Antibody Fv variants against acylphosphatase

The Fv covered an edge of the acylphosphatase β-sheet, together with the helix beside it and nearby loops. Nothing was measured at the bench: all structures and effects on binding were computed.

Target sequence: MYRQKAVVSGHVQGVGFRYATREKARELRLGGYARNLEDGRVDVLAEGDRSAVQALIAWLDKGPPHARVAHVEVAAMEQAETSIHNEFTTG

Starting design: VH: EVQLQQSGPELVKPGASVKVSCKASGYTFYIYNMYWVKQSHGKSLEWIGYINSFTDVTSYNQKFKGKATLTVDKSSSTAFMHLNSLTSEDSAVYYCARYDVLKKPYNMYWGQGTSVTVSS VL: DIVLTQSPASLAVSLGQRATISCKASQSLSWDGSFGINWYQQKPGQPPKLLIYATSKLASAIPARFSGSGSGTDFTLNIHPVQEEDAATYYCQQFESKPSTFGGGTKLEIK

Here is the predicted structure of the unmutated complex.
Amino acid sequence: MYRQKAVVSGHVQGVGFRYATREKARELRLGGYARNLEDGRVDVLAEGDRSAVQALIAWLDKGPPHARVAHVEVAAMEQAETSIHNEFTTG
Amino acid sequence: EVQLQQSGPELVKPGASVKVSCKASGYTFYIYNMYWVKQSHGKSLEWIGYINSFTDVTSYNQKFKGKATLTVDKSSSTAFMHLNSLTSEDSAVYYCARYDVLKKPYNMYWGQGTSVTVSS
Amino acid sequence: DIVLTQSPASLAVSLGQRATISCKASQSLSWDGSFGINWYQQKPGQPPKLLIYATSKLASAIPARFSGSGSGTDFTLNIHPVQEEDAATYYCQQFESKPSTFGGGTKLEIK
Repeated sequence: MYRQKAVVSGHVQGVGFRYATREKARELRLGGYARNLEDGRVDVLAEGDRSAVQALIAWLDKGPPHARVAHVEVAAMEQAETSIHNEFTTG
Repeated sequence: EVQLQQSGPELVKPGASVKVSCKASGYTFYIYNMYWVKQSHGKSLEWIGYINSFTDVTSYNQKFKGKATLTVDKSSSTAFMHLNSLTSEDSAVYYCARYDVLKKPYNMYWGQGTSVTVSS
Repeated sequence: DIVLTQSPASLAVSLGQRATISCKASQSLSWDGSFGINWYQQKPGQPPKLLIYATSKLASAIPARFSGSGSGTDFTLNIHPVQEEDAATYYCQQFESKPSTFGGGTKLEIK
């Protein structure tokens, strides 16, 4: 079980970013979430197979067509320290 | 404590290549991006790009595509920037940097800079 | 690319007075939030140092005499009271649109 957080900056709220991230995560069989932050960024947590988590994080750099991703900041996470997310949510 | 130690100054001829290193310590290298910034003498800063040390995905300023190549060596906790086909316009100080936005208040850690001088 | 225009290019301020530095963006930066711009201080021979992020928030260990404000296209860094160690060049940066870009810099001198 691998678990990683990413913070996505740019024009990423109000453009379907969280929905597209959820759909991508479900394709990759990942749990976690995508949440809007008060400062205009999107906070993403992904749990699952290591290669699948890497694929999602790599995909965030592009995002959906209507988003303009400026950068993806990867955040430190402890492995297997908290409960497992069985689904990927947008809230 | 977070430290970014860059390689020493380079004096090179036009047409040559140079590889600048940035060795990281004091944090888990693979979970943070490494940013690279150019500063020509007497001029402002230019963002070159970053590399995600976990995924190896790079994001470049279009101006530097083809000029700079960003890589990492996870086993040595070292990021690299390769500059090819050097001209006098590439003479600058180059910085690596790590932006820490995980916890507030935010901070940014910079290498000491690597001077690259291109002269005939 | 978003062009950031700083003014003035240089200024000289007496100890204890206020220094005001402007950064104007070629297009609006904060359309749906407060992400805005960063401010950096750079002294000769040193890397830049983050002062302000998200337009108005102090970076780690930065004294409160530094403050930032602004929205849309117009942003300001204030230093009050100015101290001798504040002699440096100051840069704004937008980190909201790719590529990230910097202003041309403002050199602050102490009279």

Binder residues carry HC (heavy chain) or LC (light chain), and unprefixed residues are the target's. Numbering is sequential along each chain and follows no antibody scheme.

At the start, HC Phe54, HC Thr55 and HC Val57 lay along the target helix. HC Asn33, HC Tyr35, HC Tyr50 and LC Phe95 met the strand from His71 to Glu73, while HC Tyr106 and LC Phe35 covered Arg41. Each variant was compared with the working design, the best one up to that point.

1. Engineered into the starting design, HC F54Q/S59R was predicted to loosen binding. HC Phe54 had rested against Tyr2, Gln4, Val53 and Gln54, whereas HC Ser59 had no lasting contact. The variant could not be placed reliably on the target. Losing an aromatic ring between sheet and helix was a plausible cause, but the replacements were not separated. Neither was kept.

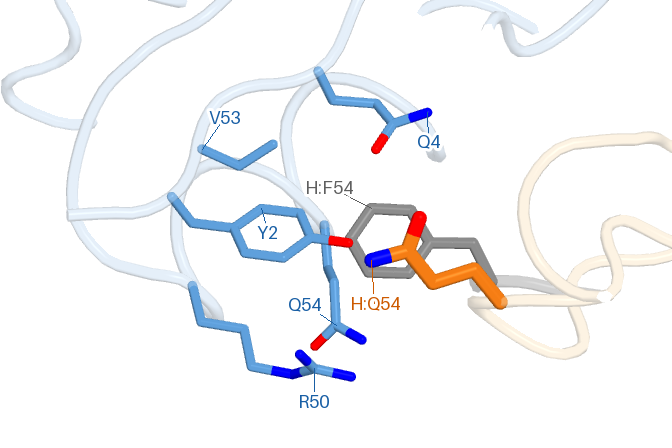
HC F54Q laid onto the earlier design's pose, with the old side chain gray, the new one orange, and target Tyr2, Gln4, Arg50, Val53 and Gln54 blue. Dashes in these pictures mark polar contacts in a single prediction; the text goes by what most predictions agree on, which may be fewer bonds.

2. According to the prediction, HC Y30T/Y99K bound the target far better than the working design. HC Tyr99 had only grazed Glu73, whereas HC Lys99 formed a salt bridge with it. HC Thr30 stayed peripheral, like the tyrosine before it, brushing Tyr2 and now Gln4 and Val74. Elsewhere, HC Leu102 reached Val7 and the LC Ser97 backbone bonded to His71, while HC Tyr50 lost its hydrogen bond to Asp61. The charge pair seemed the likeliest explanation, although neither replacement was tested alone. Both were carried forward.

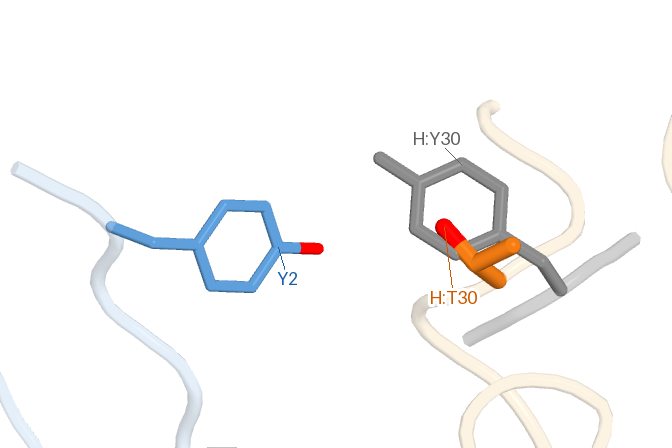
HC Y30T beside target Tyr2.

3. With HC F54M/LC S97H present, the modelled hold on the target loosened greatly. HC Met54 touched Gln4, Gln54 and Met77 but gave up the ring's contacts with Tyr2, Arg50, Val53 and Ile57, and the backbone hydrogen bond to Gln54. LC His97 kept the serine's backbone bond to His71. This suggested that a flexible methionine filled the groove less well than a flat ring. The pair was dropped.

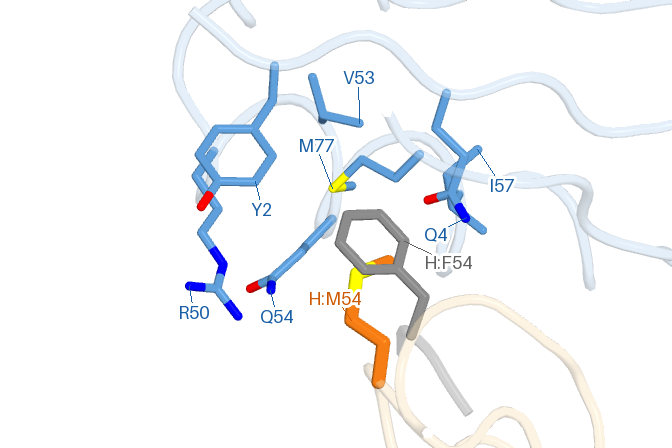
HC F54M among target Tyr2, Gln4, Arg50, Val53, Gln54, Ile57 and Met77.

4. In the case of HC F54R/LC F95K, predicted affinity decreased sharply. The two phenylalanines had covered separate patches, one in the groove by Val53 and Ile57, the other over His71 and Glu73. Charged chains may have been costly to bury there, but no dependable pose emerged to show this. The working design stood.

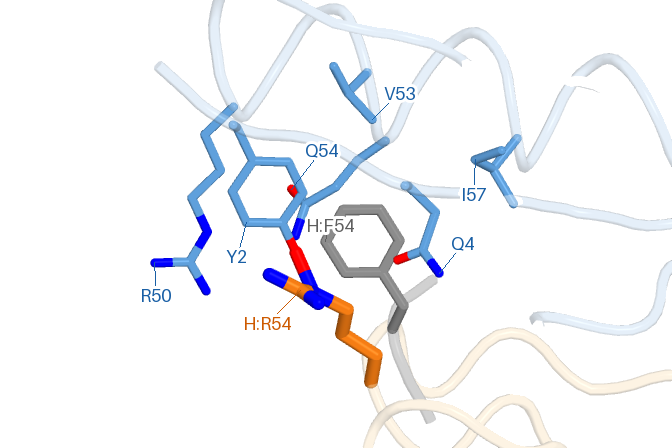
HC F54R with target Tyr2, Gln4, Arg50, Val53, Gln54 and Ile57.

5. When HC V57I/LC F95R was introduced, the target was predicted to be held much more weakly. HC Ile57 met Ala58 and Asp61 as the valine had. LC Arg95 traded ring packing for an added hydrogen bond to His71 and a salt bridge with Glu73. However, HC Trp47 and LC Ser97 lost His71, and LC Lys98 lost Ala70. The polar gains apparently did not offset the disturbed surroundings, and the variant was set aside.

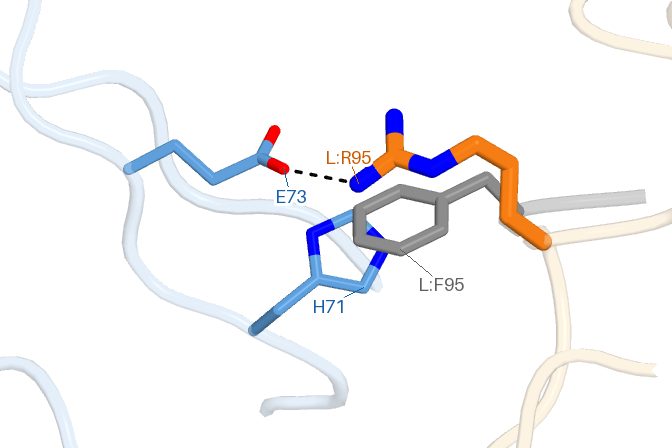
LC F95R with target His71 and Glu73.

6. Built into the working design, HC Y50K/LC F95L greatly loosened computed binding. Both original rings had leaned on His71, and HC Tyr50 had also hydrogen-bonded to the Val72 backbone. The variant had no trustworthy pose, so loss of the aromatic enclosure around His71 remained an inferred cause. Neither replacement was retained.

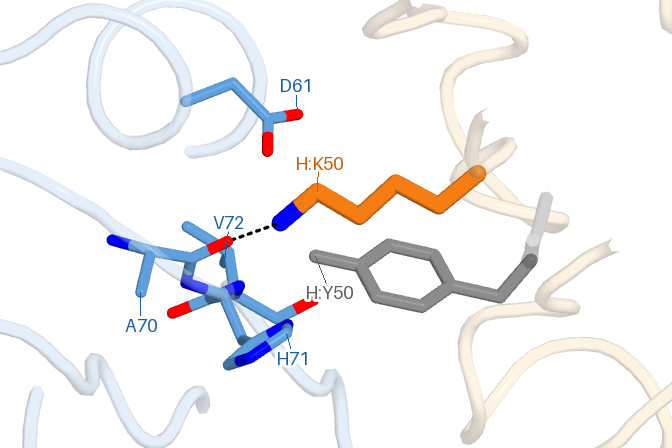
HC Y50K near target Asp61, Ala70, His71 and Val72.

7. The prediction had HC I31D binding better than the working design. The aspartate kept the isoleucine's contact with Ala76 and added a backbone-to-backbone hydrogen bond with Ala75. No salt bridge appeared, so the benefit may have come from removing a β-branched side chain and letting the main chain settle against the target. HC Asp31 joined the working design.

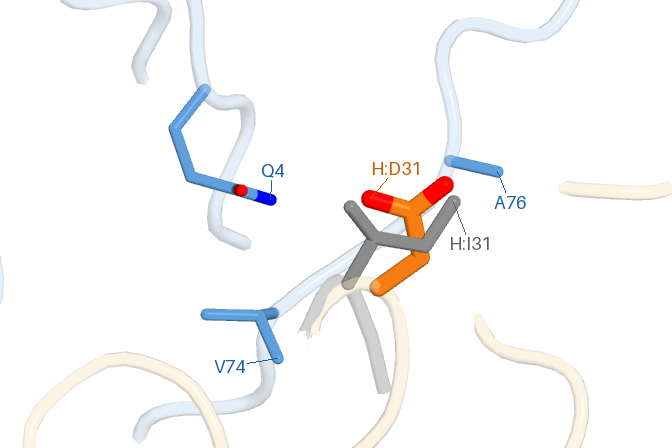
HC I31D with target Gln4, Val74 and Ala76.

8. With LC S100W in place, the binder's predicted hold became far looser. The serine had made no consistent contact. The tryptophan reached His71, but HC Trp47 lost that residue, and LC Phe95 lost both its backbone bond to His71 and its packing on Glu73. Despite new contacts from LC Lys98, the large indole probably crowded an already filled site. LC Ser100 stayed.

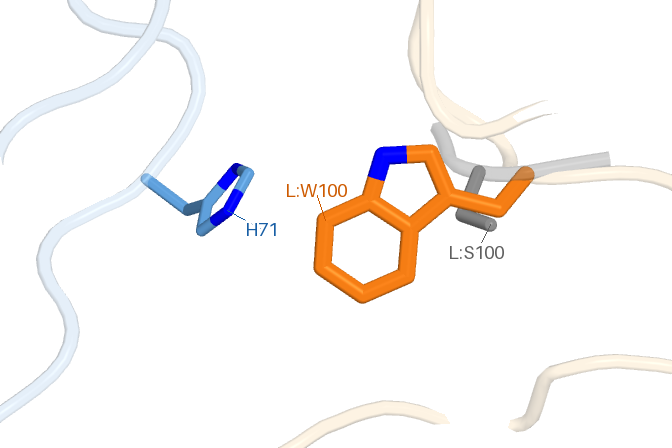
LC S100W beside target His71.

9. For LC F95R alone, computed affinity fell steeply. The arginine still touched His71, added a hydrogen bond to it and paired with Glu73. Some contacts formed elsewhere, but HC Trp47 again left His71 and LC Lys98 left Ala70. This replacement was therefore enough to account for the fifth variant's loss. With HC Lys99 already at Glu73, a second cation may have offered little in exchange for the ring. It was discarded.

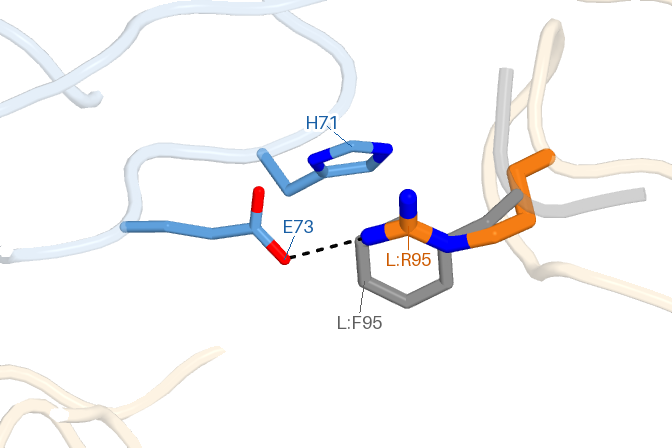
LC F95R next to target His71 and Glu73.

10. With HC D31L/Y106R, the target was held about equally tightly in the model. HC Leu31 preserved the backbone bond with Ala75 and the contact with Ala76, consistent with charge being unnecessary at that position. HC Arg106 gave up the tyrosine's hydrogen bond to Arg41 and brought two positive charges close together. The contacts did not explain why this carried no net cost. The working design was unchanged.

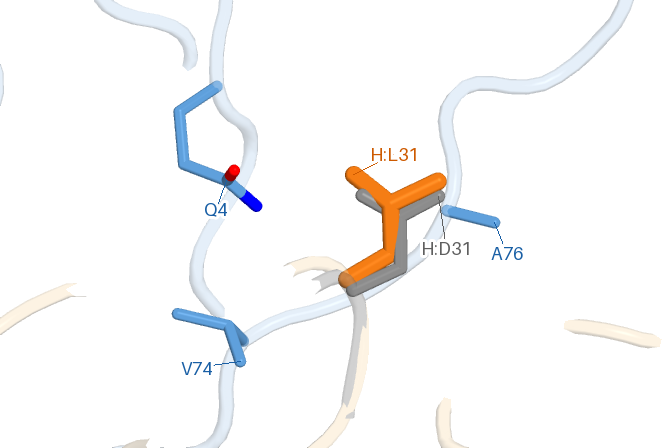
HC D31L with target Gln4, Val74 and Ala76.

11. Introduced into the working design, LC F95M was predicted to weaken binding greatly. The methionine still touched His71 but lost the backbone bond to it and the packing on Glu73. Farther off, HC Asp31 and HC Asn33 lost their bonds to Ala75 and Val74, respectively, although HC Tyr50 regained Asp61. Hydrophobicity alone seemed insufficient, and the ring may have helped seat both chains along the strand. LC Phe95 was retained.

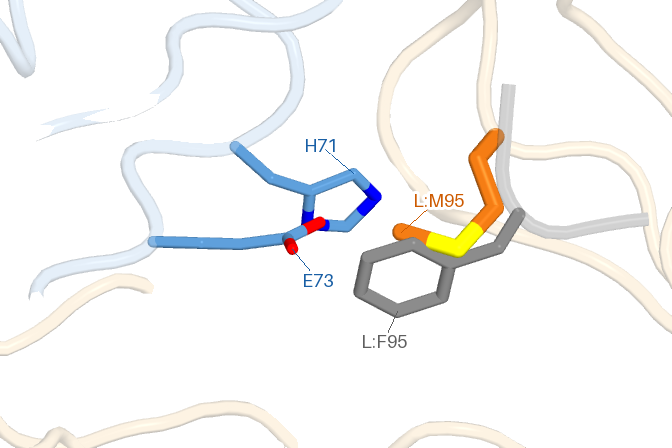
LC F95M with target His71 and Glu73.

12. According to the model, HC Y35M bound worse than the working design. The tyrosine had lain against Glu73 and hydrogen-bonded to it, whereas the methionine made no stable contact. HC Asn33 and HC Asn52 also lost Val74, and HC Phe54 lost Ile57. Methionine has no side-chain donor to offer a carboxylate, which probably contributed. The replacement was not kept.

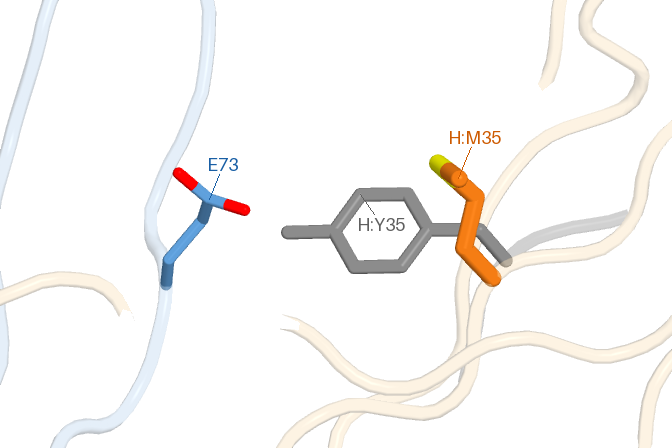
HC Y35M beside target Glu73.

13. With HC N52L/LC F95Y present, the hold on the target was expected to loosen. HC Leu52 met Val74 as the asparagine had. LC Tyr95 kept the phenylalanine's contacts and added hydrogen bonds to His71 and Glu73, so the contacts did not explain the loss. Stripping water from the hydroxyl or accommodating the leucine could each have been costly. Both were dropped.

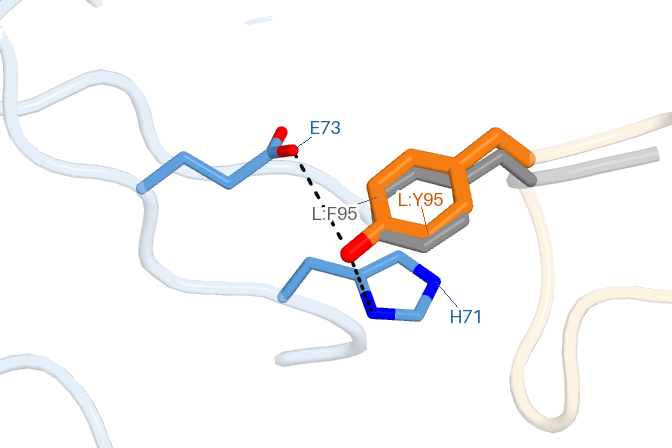
LC F95Y with target His71 and Glu73.

14. In the case of LC S97T, predicted affinity stayed roughly put. The serine's backbone had hydrogen-bonded to His71, while the threonine only skimmed Ala70 and His71. That bond therefore seemed to contribute little. The working design kept its serine.

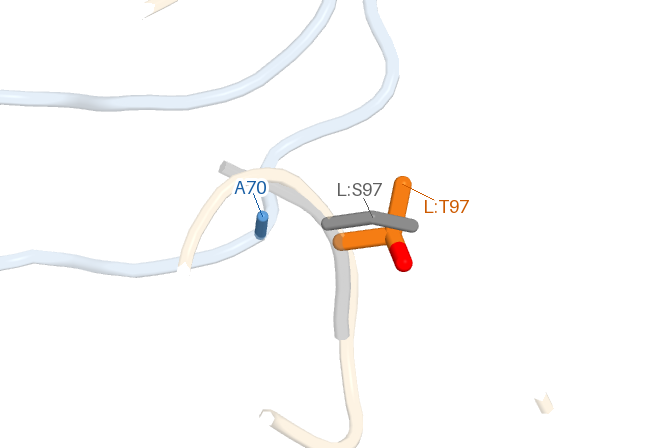
LC S97T near target Ala70.

15. When HC Y50W/LC F95L was introduced, the target was predicted to be held far more weakly. The original rings had both met His71, with HC Tyr50 also bonding to the Val72 backbone, and the variant found no reliable placement. A bulkier ring without the hydroxyl may have fitted poorly, but the leucine could equally have been responsible, given the single replacements of LC Phe95. Neither was adopted.

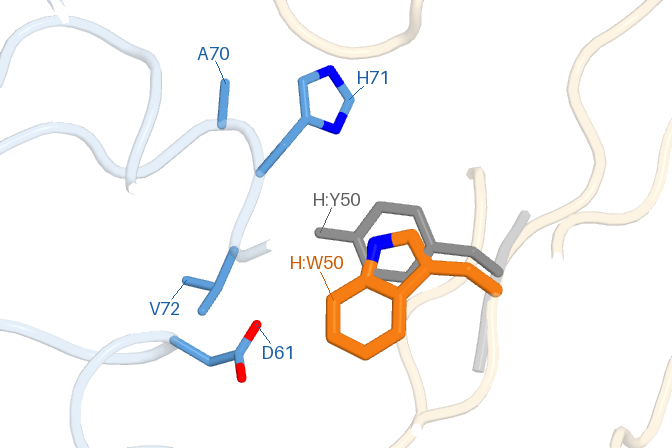
HC Y50W laid onto the earlier design's pose, with target Asp61, Ala70, His71 and Val72.

The best design overall carried HC Y30T/I31D/Y99K. It was predicted to bind far better than the start, and its interface was modelled with confidence.

Final design: VH: EVQLQQSGPELVKPGASVKVSCKASGYTFTDYNMYWVKQSHGKSLEWIGYINSFTDVTSYNQKFKGKATLTVDKSSSTAFMHLNSLTSEDSAVYYCARKDVLKKPYNMYWGQGTSVTVSS VL: DIVLTQSPASLAVSLGQRATISCKASQSLSWDGSFGINWYQQKPGQPPKLLIYATSKLASAIPARFSGSGSGTDFTLNIHPVQEEDAATYYCQQFESKPSTFGGGTKLEIK

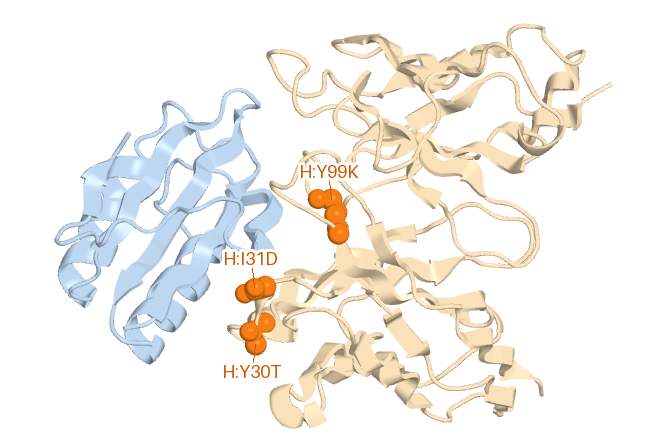
The whole final complex, with the target pale blue, the binder pale orange and the side chains of HC Y30T/I31D/Y99K as orange spheres.

The predictions favored a binder that followed the target from His71 to Ala76. At Glu73, they favored a hydrogen-bonding ring, HC Tyr35, and a cation, HC Lys99, whose gain was seen only alongside HC Thr30. Around His71, they favored the aromatic set of HC Trp47, HC Tyr50 and especially LC Phe95. At HC position 31, aspartate and leucine both allowed the backbone bond to Ala75. HC Phe54 appeared to suit the groove between sheet and helix, although it was only replaced in pairs.

The changes to avoid, by these predictions, were flexible or charged side chains in place of LC Phe95, a bulky residue at LC position 100, and loss of the HC Tyr35 contact with Glu73. Extra polar bonds were a poor trade for the aromatic packing around His71.